# Fitting a helical minibinder to a Paenibacillus thioredoxin

A surface that mixes exposed hydrocarbon with charged groups poses a chemical problem: a binder must cover the nonpolar parts without stripping water from polar groups and leaving them unpaired. The site on this target, a thioredoxin from Paenibacillus, was such a surface, and the binder was a helical miniprotein of 92 residues. All structures and binding outcomes described here were computed, and none was measured.

Target sequence: MNEITTQAEWETRIHNYPMCVLFIKTEHCGVCDAVLDKTKALLTKYPEVDFSLVHMQDHPDISSAYLVFTAPTILLFIEGKEVYRASRFVLMTELDTTIQKWHEIIYPNT

Starting binder sequence: DNEFMEFIDFFMKGEKKLIQYAAINDEAQKLFEQFKKKMKKFYNFFKKAESGDESGSDKEFSKAFKKFSKEMAKLLKKAEKAVEEEKKKKLQ

Structure prediction before any mutation:
Amino acid sequence: MNEITTQAEWETRIHNYPMCVLFIKTEHCGVCDAVLDKTKALLTKYPEVDFSLVHMQDHPDISSAYLVFTAPTILLFIEGKEVYRASRFVLMTELDTTIQKWHEIIYPNT
Amino acid sequence: DNEFMEFIDFFMKGEKKLIQYAAINDEAQKLFEQFKKKMKKFYNFFKKAESGDESGSDKEFSKAFKKFSKEMAKLLKKAEKAVEEEKKKKLQ
């Protein structure tokens, strides 16, 4: 898991990795922390998926670029293109199913 | 109040649907890019309201929400049509 410190760092990662997950959280958010722990556990099944964390207070430019209204928000990118998001009431089964489908497309022999 | 939260929930649901259509259809992707450009001004207004630094009246804010909700609904219908037309072509 990579804590993003600049928008340029994020843009570099999204171009370098075929599958990226971006987790956007706020400080002092117990729901964010609980969802983050579940997301970390889920992504252990998909080691090829790049996982980045953004603190919304530190990077309002990233939240603005993706029109993120609430936290937590989880964005899935495939070859630089956002294909899925979940906000606030994150359904881990839906997230897992979505990642699995794209992972089979991107990494068909893994 | 409840009406404001209903508008925000509507925007987030519409945004998620547009993203899903855009993921599988190039015309829907173009519509999603148009949506992002149209919504940037509204997003900045929402951010100021969230921070408690509001300008203008609640009536103006409500009119803006209704306008942008209608624009998003139009874009969703167009994106849905584009996906359905592509599905019909693939079944030929």

On the target, S63 and S64 led into a loop carrying L67, V68, F69 and T70. A strand ran from K81 to S87, followed by R88. The binder's first helix lay against the strand and reached the loop, while its second helix mainly met the loop and the serines.

Each round edited the baseline, meaning the best design so far. Below, target residues are labelled as such, and all others belong to the binder.

Round 1. D9Y/Q29G replaced an aspartate that formed a salt bridge with target R88 and a glutamine that rested against target K81. The modelled interaction became far weaker, and the starting design remained the baseline. No reliable bound arrangement emerged. Losing the charge pair or placing flexible glycine in a helix could each have contributed.

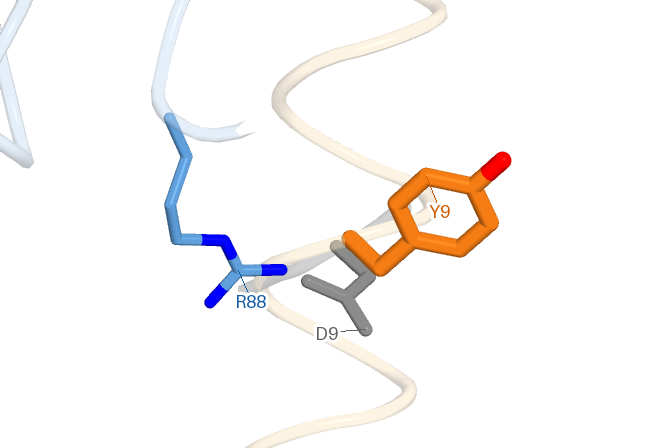
D9Y near target R88, with the variant laid onto the earlier design's pose, the old side chain in gray, the new one in orange and the target in blue. The close-ups each come from a single predicted structure, whose polar contacts are dashed; a bond that most other predictions lack is treated as absent in the text.

Round 2. E15M/F32W changed a glutamate paired with target R85 and a phenylalanine that grazed target E82. By the model, binding became more likely, and this variant became the baseline. M15 lay against target L67 and F69, while W32 only brushed target L67, E82 and R85. Covering the nonpolar loop may have outweighed the loss of some strand contacts, although neither edit was tested alone.

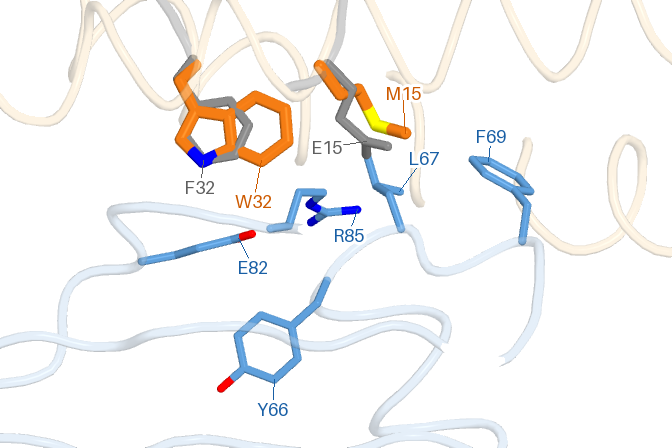
E15M/F32W with target L67, F69, E82 and R85.

Round 3. Y43F/K47A altered a tyrosine that lay across target S63, S64 and L67 through F69 and hydrogen-bonded to the backbone of target V68. The lysine only skimmed target M56. The modelled interaction weakened, and both edits were dropped. F43 retained only target S64 and F69, A47 made no lasting contact, and F46 left target F69. The hydroxyl may have held the ring in place, though K47A could have shared the cost.

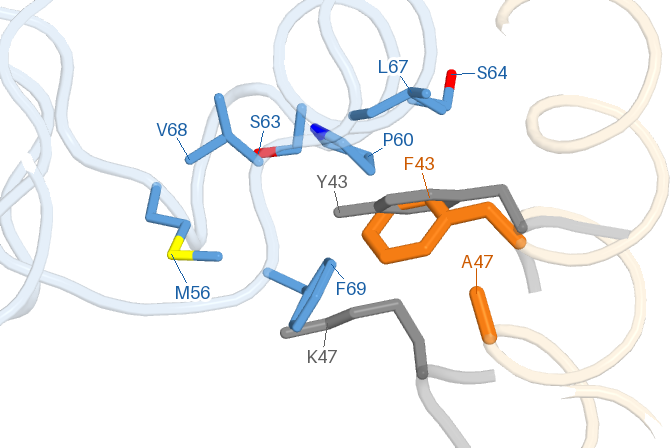
Y43F/K47A with target M56, S64, V68 and F69.

Round 4. M12E put a carboxylate where methionine had leaned on target T70 and R88. This strengthened the modelled interaction and was carried forward. E12 stayed against target T70, hydrogen-bonded to it and formed a salt bridge with target R88. A hydroxyl and a positive charge were probably better served by glutamate than by a nonpolar chain.

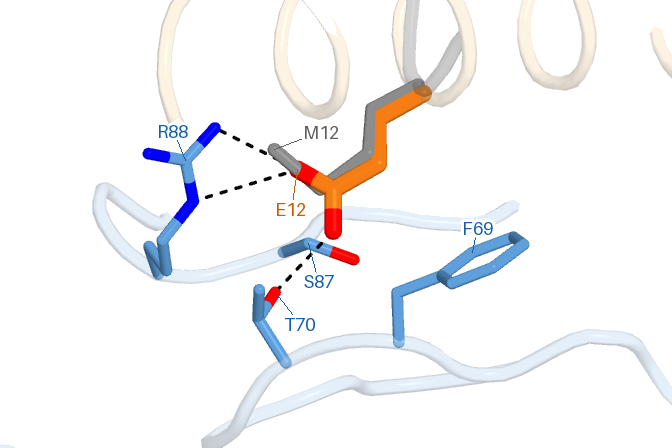
M12E with target F69, T70, S87 and R88.

Round 5. K47M exchanged the lysine at the fringe of target M56 for an uncharged chain of similar length. Predicted binding was essentially unchanged, so the baseline stood. M47 settled against target F69, but this extra contact apparently added little.

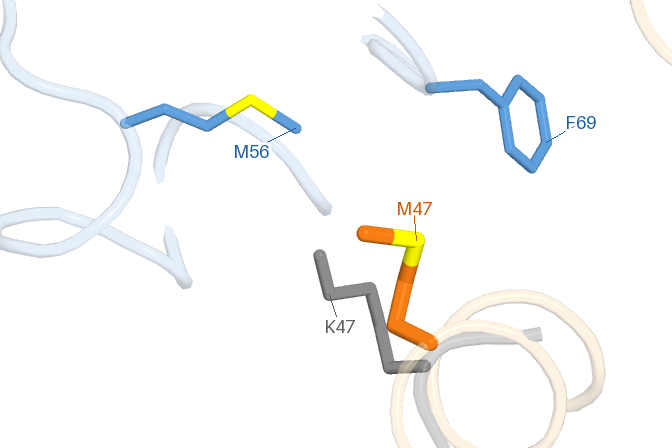
K47M with target M56 and F69.

Round 6. A23S/M39F changed an alanine touching target V83 and a methionine touching target L67. The model found the variant about as likely to bind as the baseline, and it was not adopted. S23 still met target V83, and F39 reached target F69 as well as L67, but E12 no longer fitted against target T70. Either both edits were tolerated or their effects cancelled.

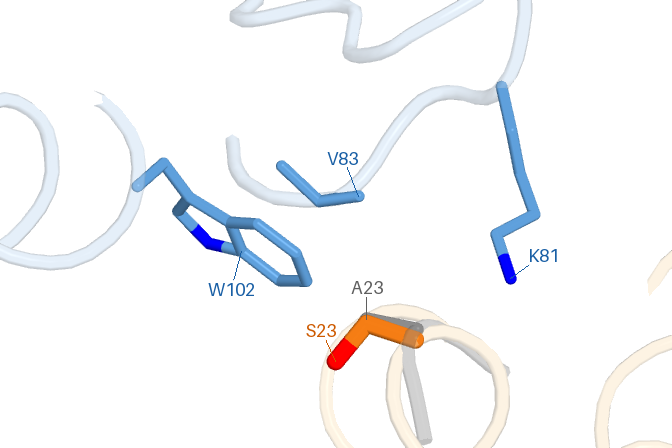
A23S with target K81, V83 and W102.

Round 7. A23G/Y43D removed the methyl group on target V83 and the ring spanning the target's serines and loop. Binding became less likely by the model, and neither edit was kept. G23 scarcely reached target V83 and W102, and D43 offered only a hydrogen bond to target S64. Lost nonpolar coverage was a plausible cause at either position.

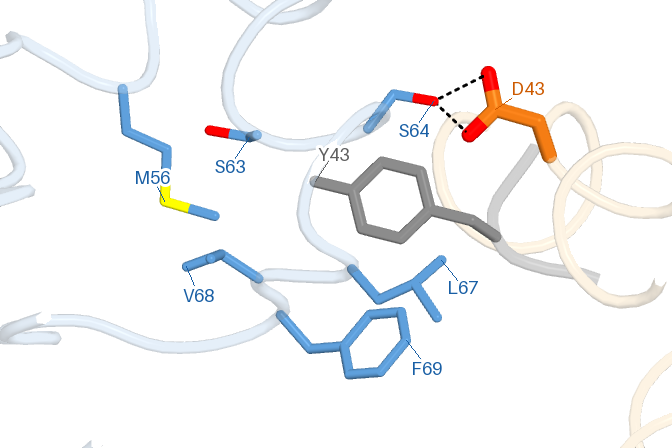
Y43D with target S63, S64, L67, V68 and F69.

Round 8. I19R/M39W replaced an isoleucine lying along target E82 through R85 and the methionine on target L67. A much weaker modelled interaction followed, leaving the baseline in place. The binder could not be placed with confidence. Arginine may have brought unwelcome charge near target R85, or tryptophan may have crowded the loop.

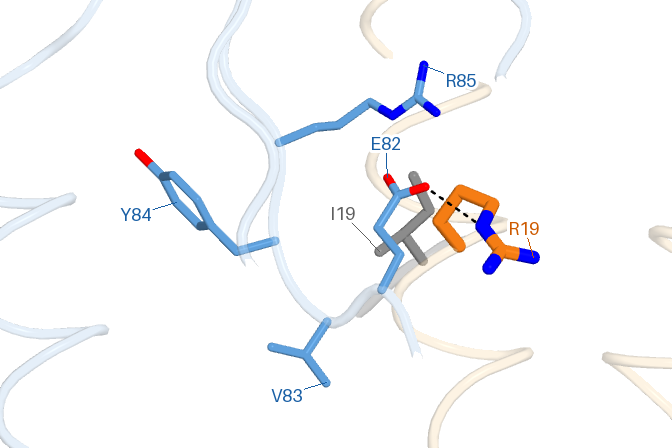
I19R with target E82, V83, Y84 and R85.

Round 9. F46Y/K47M added a hydroxyl to the ring resting on target F69 and again replaced the lysine near target M56. The modelled interaction grew stronger, and both edits entered the baseline. Y46 stayed on target F69, while M47 lightly touched target M56, V68 and F69. New hydrogen bonds joined Y43 to the backbone of target S63 and N44 to target S64. Because K47M alone had made no clear difference, the gain probably required Y46, alone or together with M47, perhaps through a better seating of the second helix.

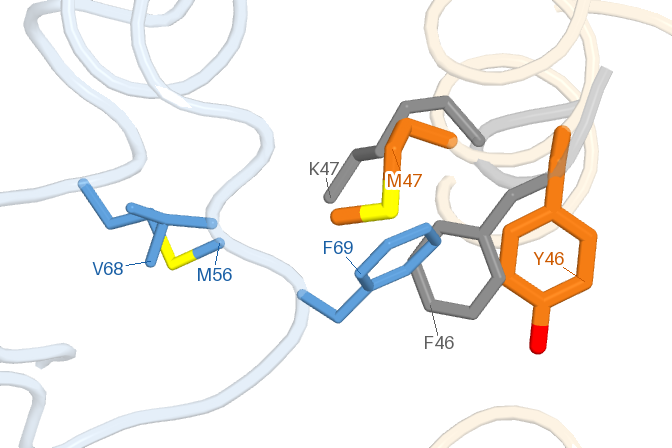
F46Y/K47M with target M56, V68 and F69.

Round 10. I19V trimmed one carbon from the side chain against target E82, V83 and R85. The model made this variant less likely to bind, so isoleucine stayed. V19 kept those neighbors and added target Y84, while Y43 lost its bond to target S63. The smaller residue may have filled the space less well despite touching more of the strand.

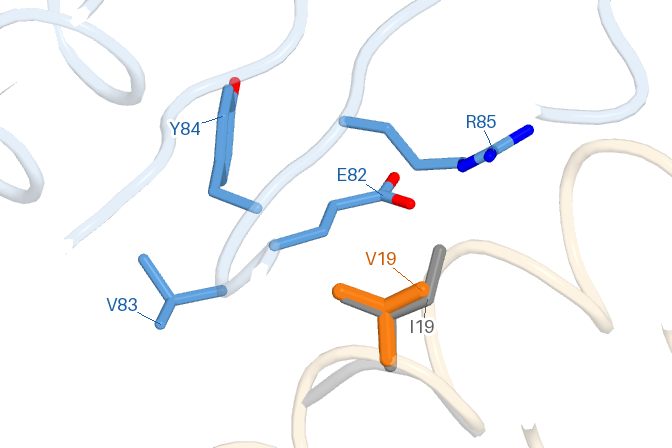
I19V with target E82, V83, Y84 and R85.

Round 11. Y43Q/Y46F replaced the tyrosine bonded to the backbone of target S63 and V68, and restored phenylalanine against target F69. The modelled interaction weakened sharply, and the baseline kept both tyrosines. Q43 touched and hydrogen-bonded to target S64 alone, and N44 lost its own bond there. F46 still met target F69. Losing the broad ring contact at position 43 probably mattered, but reversing F46Y may also have hurt.

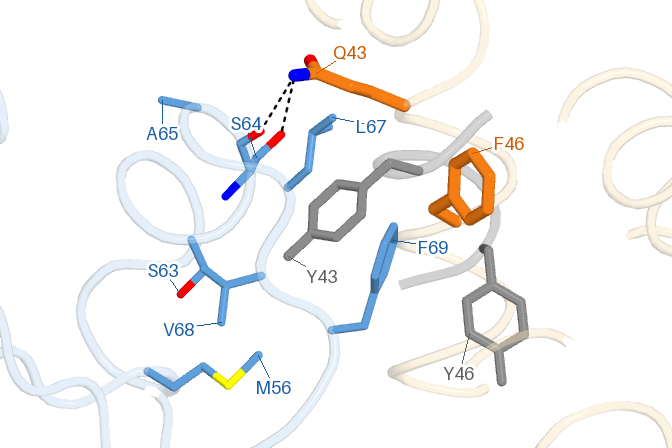
Y43Q/Y46F with target S63, S64, L67, V68 and F69.

Round 12. E86A removed a charge in the third helix, at a position with no persistent target contact. The result was a weaker modelled interaction, and the edit was discarded. A86 also stayed clear of the target, yet M39 lost target F69 and Y43 lost its bond to target S63. Direct contacts did not explain this effect.

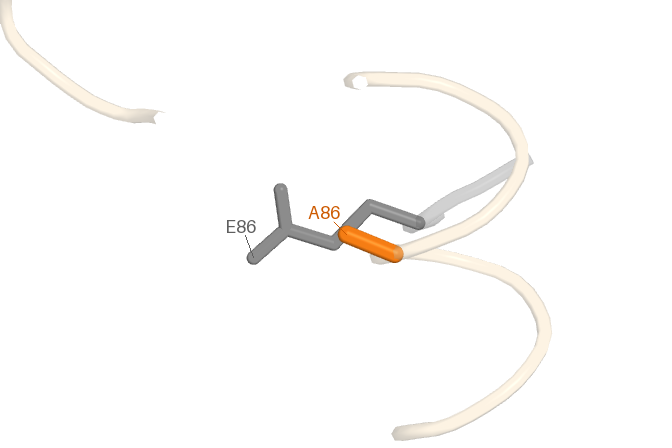
E86A, with no target residue close enough to be drawn.

Round 13. Q29E gave a negative charge to the side chain resting on target K81. By the model, binding became less likely, and glutamine was retained. E29 kept the contact and added a salt bridge to target K81, so the contacts did not account for the decline. In general, an exposed ion pair may not repay the cost of displacing water.

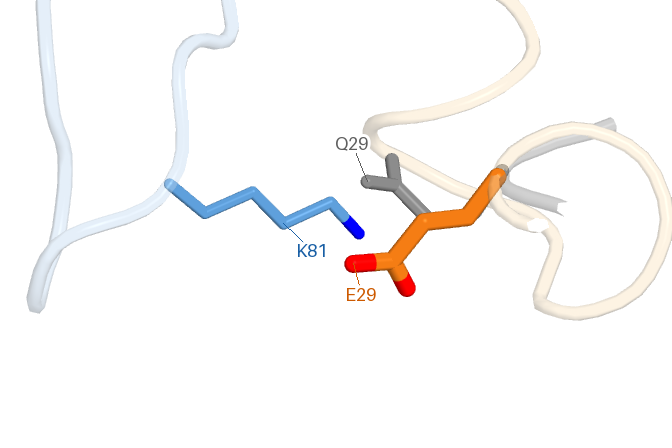
Q29E with target K81.

Round 14. F65N replaced a third-helix phenylalanine that only just reached target F69. The modelled interaction lost strength, and the baseline was unchanged. N65 made no steady contact with the target. F11 gained target F69, but M39 lost it, E12 fitted less closely to target T70, and Y43 lost its bond to target S63. The phenylalanine may have supported the binding helices from within the fold.

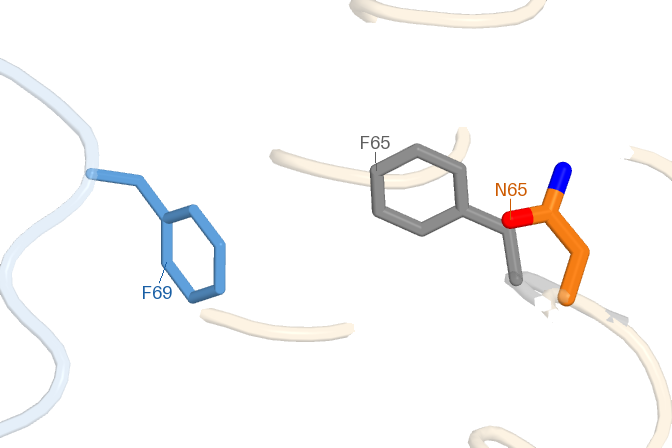
F65N with target F69.

Round 15. F7L/Y43H changed a phenylalanine without a regular target partner and the tyrosine bonded to target S63 and V68. Modelled binding held about level, and the edits were not carried forward. H43 preserved those backbone bonds and most of the ring's contacts. Elsewhere, gains such as F11 on target F69 accompanied losses such as the bridge from E12 to target R88. Histidine probably stood in for tyrosine because it also combines a flat ring with hydrogen bonding, though a contribution from F7L could not be excluded.

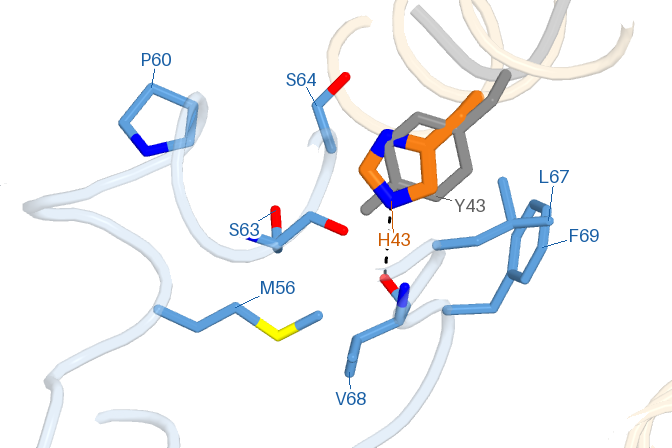
Y43H with target S63, S64, L67, V68 and F69.

Round 16. D9E lengthened the acidic side chain paired with target R88. It weakened the modelled interaction and was set aside. E9 kept the salt bridge and also lay against target R88, while Y43 lost its bond to target S63. Accommodating the longer chain may have nudged the binder out of position.

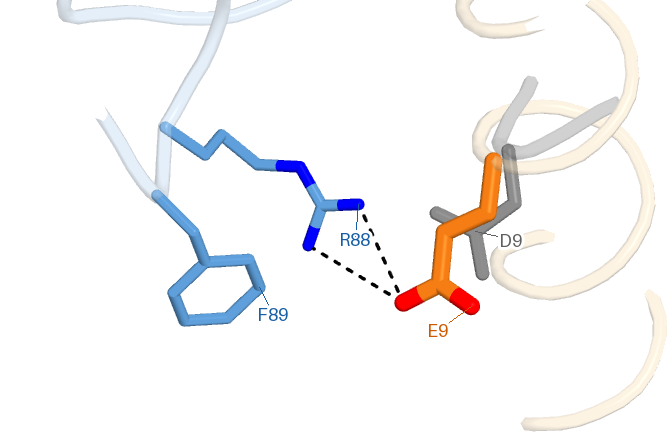
D9E with target R88 and F89.

Round 17. M39K/K40D changed a methionine covering target L67 and F69 and a lysine lying against target S64. Binding was far less likely by the model, and the pair was rejected. K39 kept only target L67, and D40 hardly reached target S64. Y46 gained a bond to the backbone of target F69, but K36 left target L67, and the bonds from Y43 and N44 to the target's serines disappeared. Charge beside the nonpolar loop was a likely liability, inseparable here from the charge reversal at position 40.

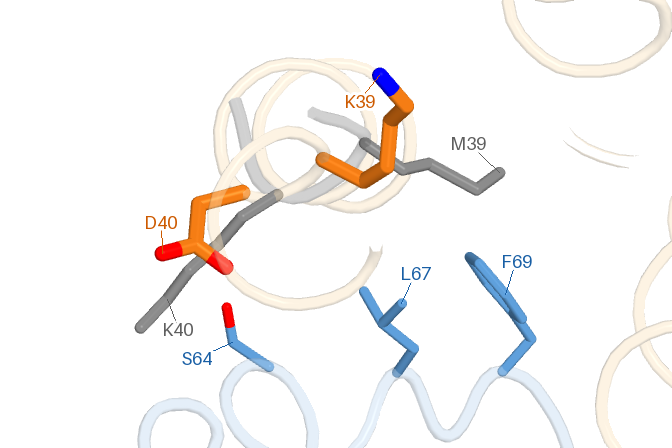
M39K/K40D with target S64, L67 and F69.

Round 18. Q29K substituted lysine for the glutamine against target K81. The modelled interaction came out weaker, and the baseline held. K29 still touched target K81, bringing like charges together, while F35 left target L67 and Y43 lost its bond to target S63. Repulsion may have contributed, but since glutamate had also fared worse, a preference for neutral glutamine fitted the results better.

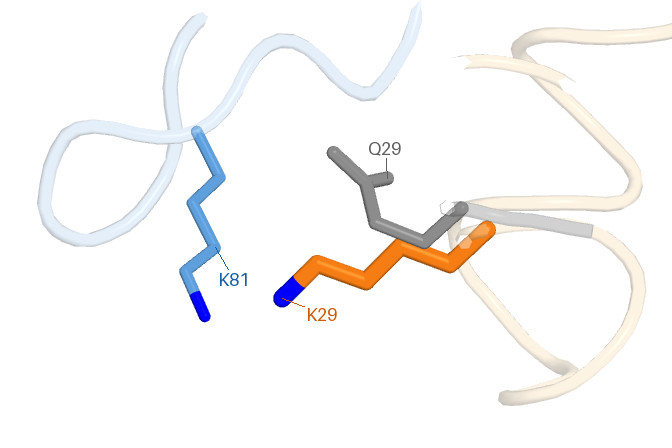
Q29K with target K81.

The best design was the baseline from round 9, which carried M12E/E15M/F32W/F46Y/K47M. Its modelled interaction was far stronger than that of the starting design, and its interface was predicted with confidence.

Final binder sequence: DNEFMEFIDFFEKGMKKLIQYAAINDEAQKLWEQFKKKMKKFYNFYMKAESGDESGSDKEFSKAFKKFSKEMAKLLKKAEKAVEEEKKKKLQ

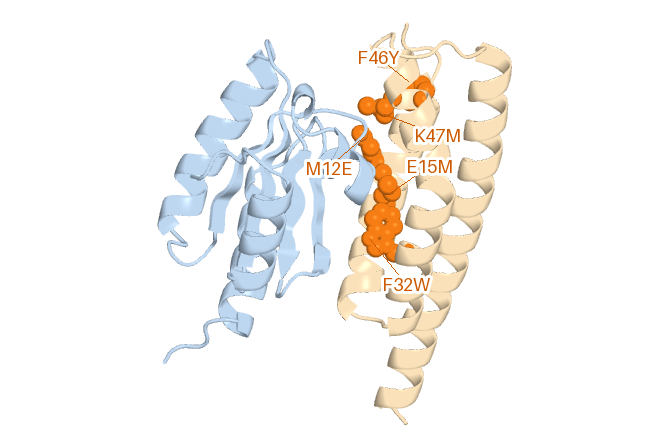
The final complex, with the target in pale blue, the binder in pale orange and side chains that differ from the start as orange spheres.

Taken together, the predictions favored uncharged cover for target L67 and F69, supplied by I8, M15, F35, M39 and Y46. At position 43 they favored a ring able to hydrogen-bond to the target backbone, either tyrosine or apparently histidine, with K40 and N44 nearby meeting target S64. Around target T70 and R88 they favored acids of particular lengths, glutamate at position 12 and aspartate at position 9. Along the target strand, the preferred arrangement placed I19 and A23 over target V83, neutral Q29 on target K81, and K16 between target E94 and the backbone of target R85.

The predictions disfavored shortening I19, lengthening D9 and placing either charge at position 29. Variants with glycine in a binding helix, no ring at position 43, or charge at position 19 or 39 also fared poorly, although each carried a second edit. Finally, the predictions favored keeping F65 and E86 in the third helix, even though these residues had little or no contact with the target.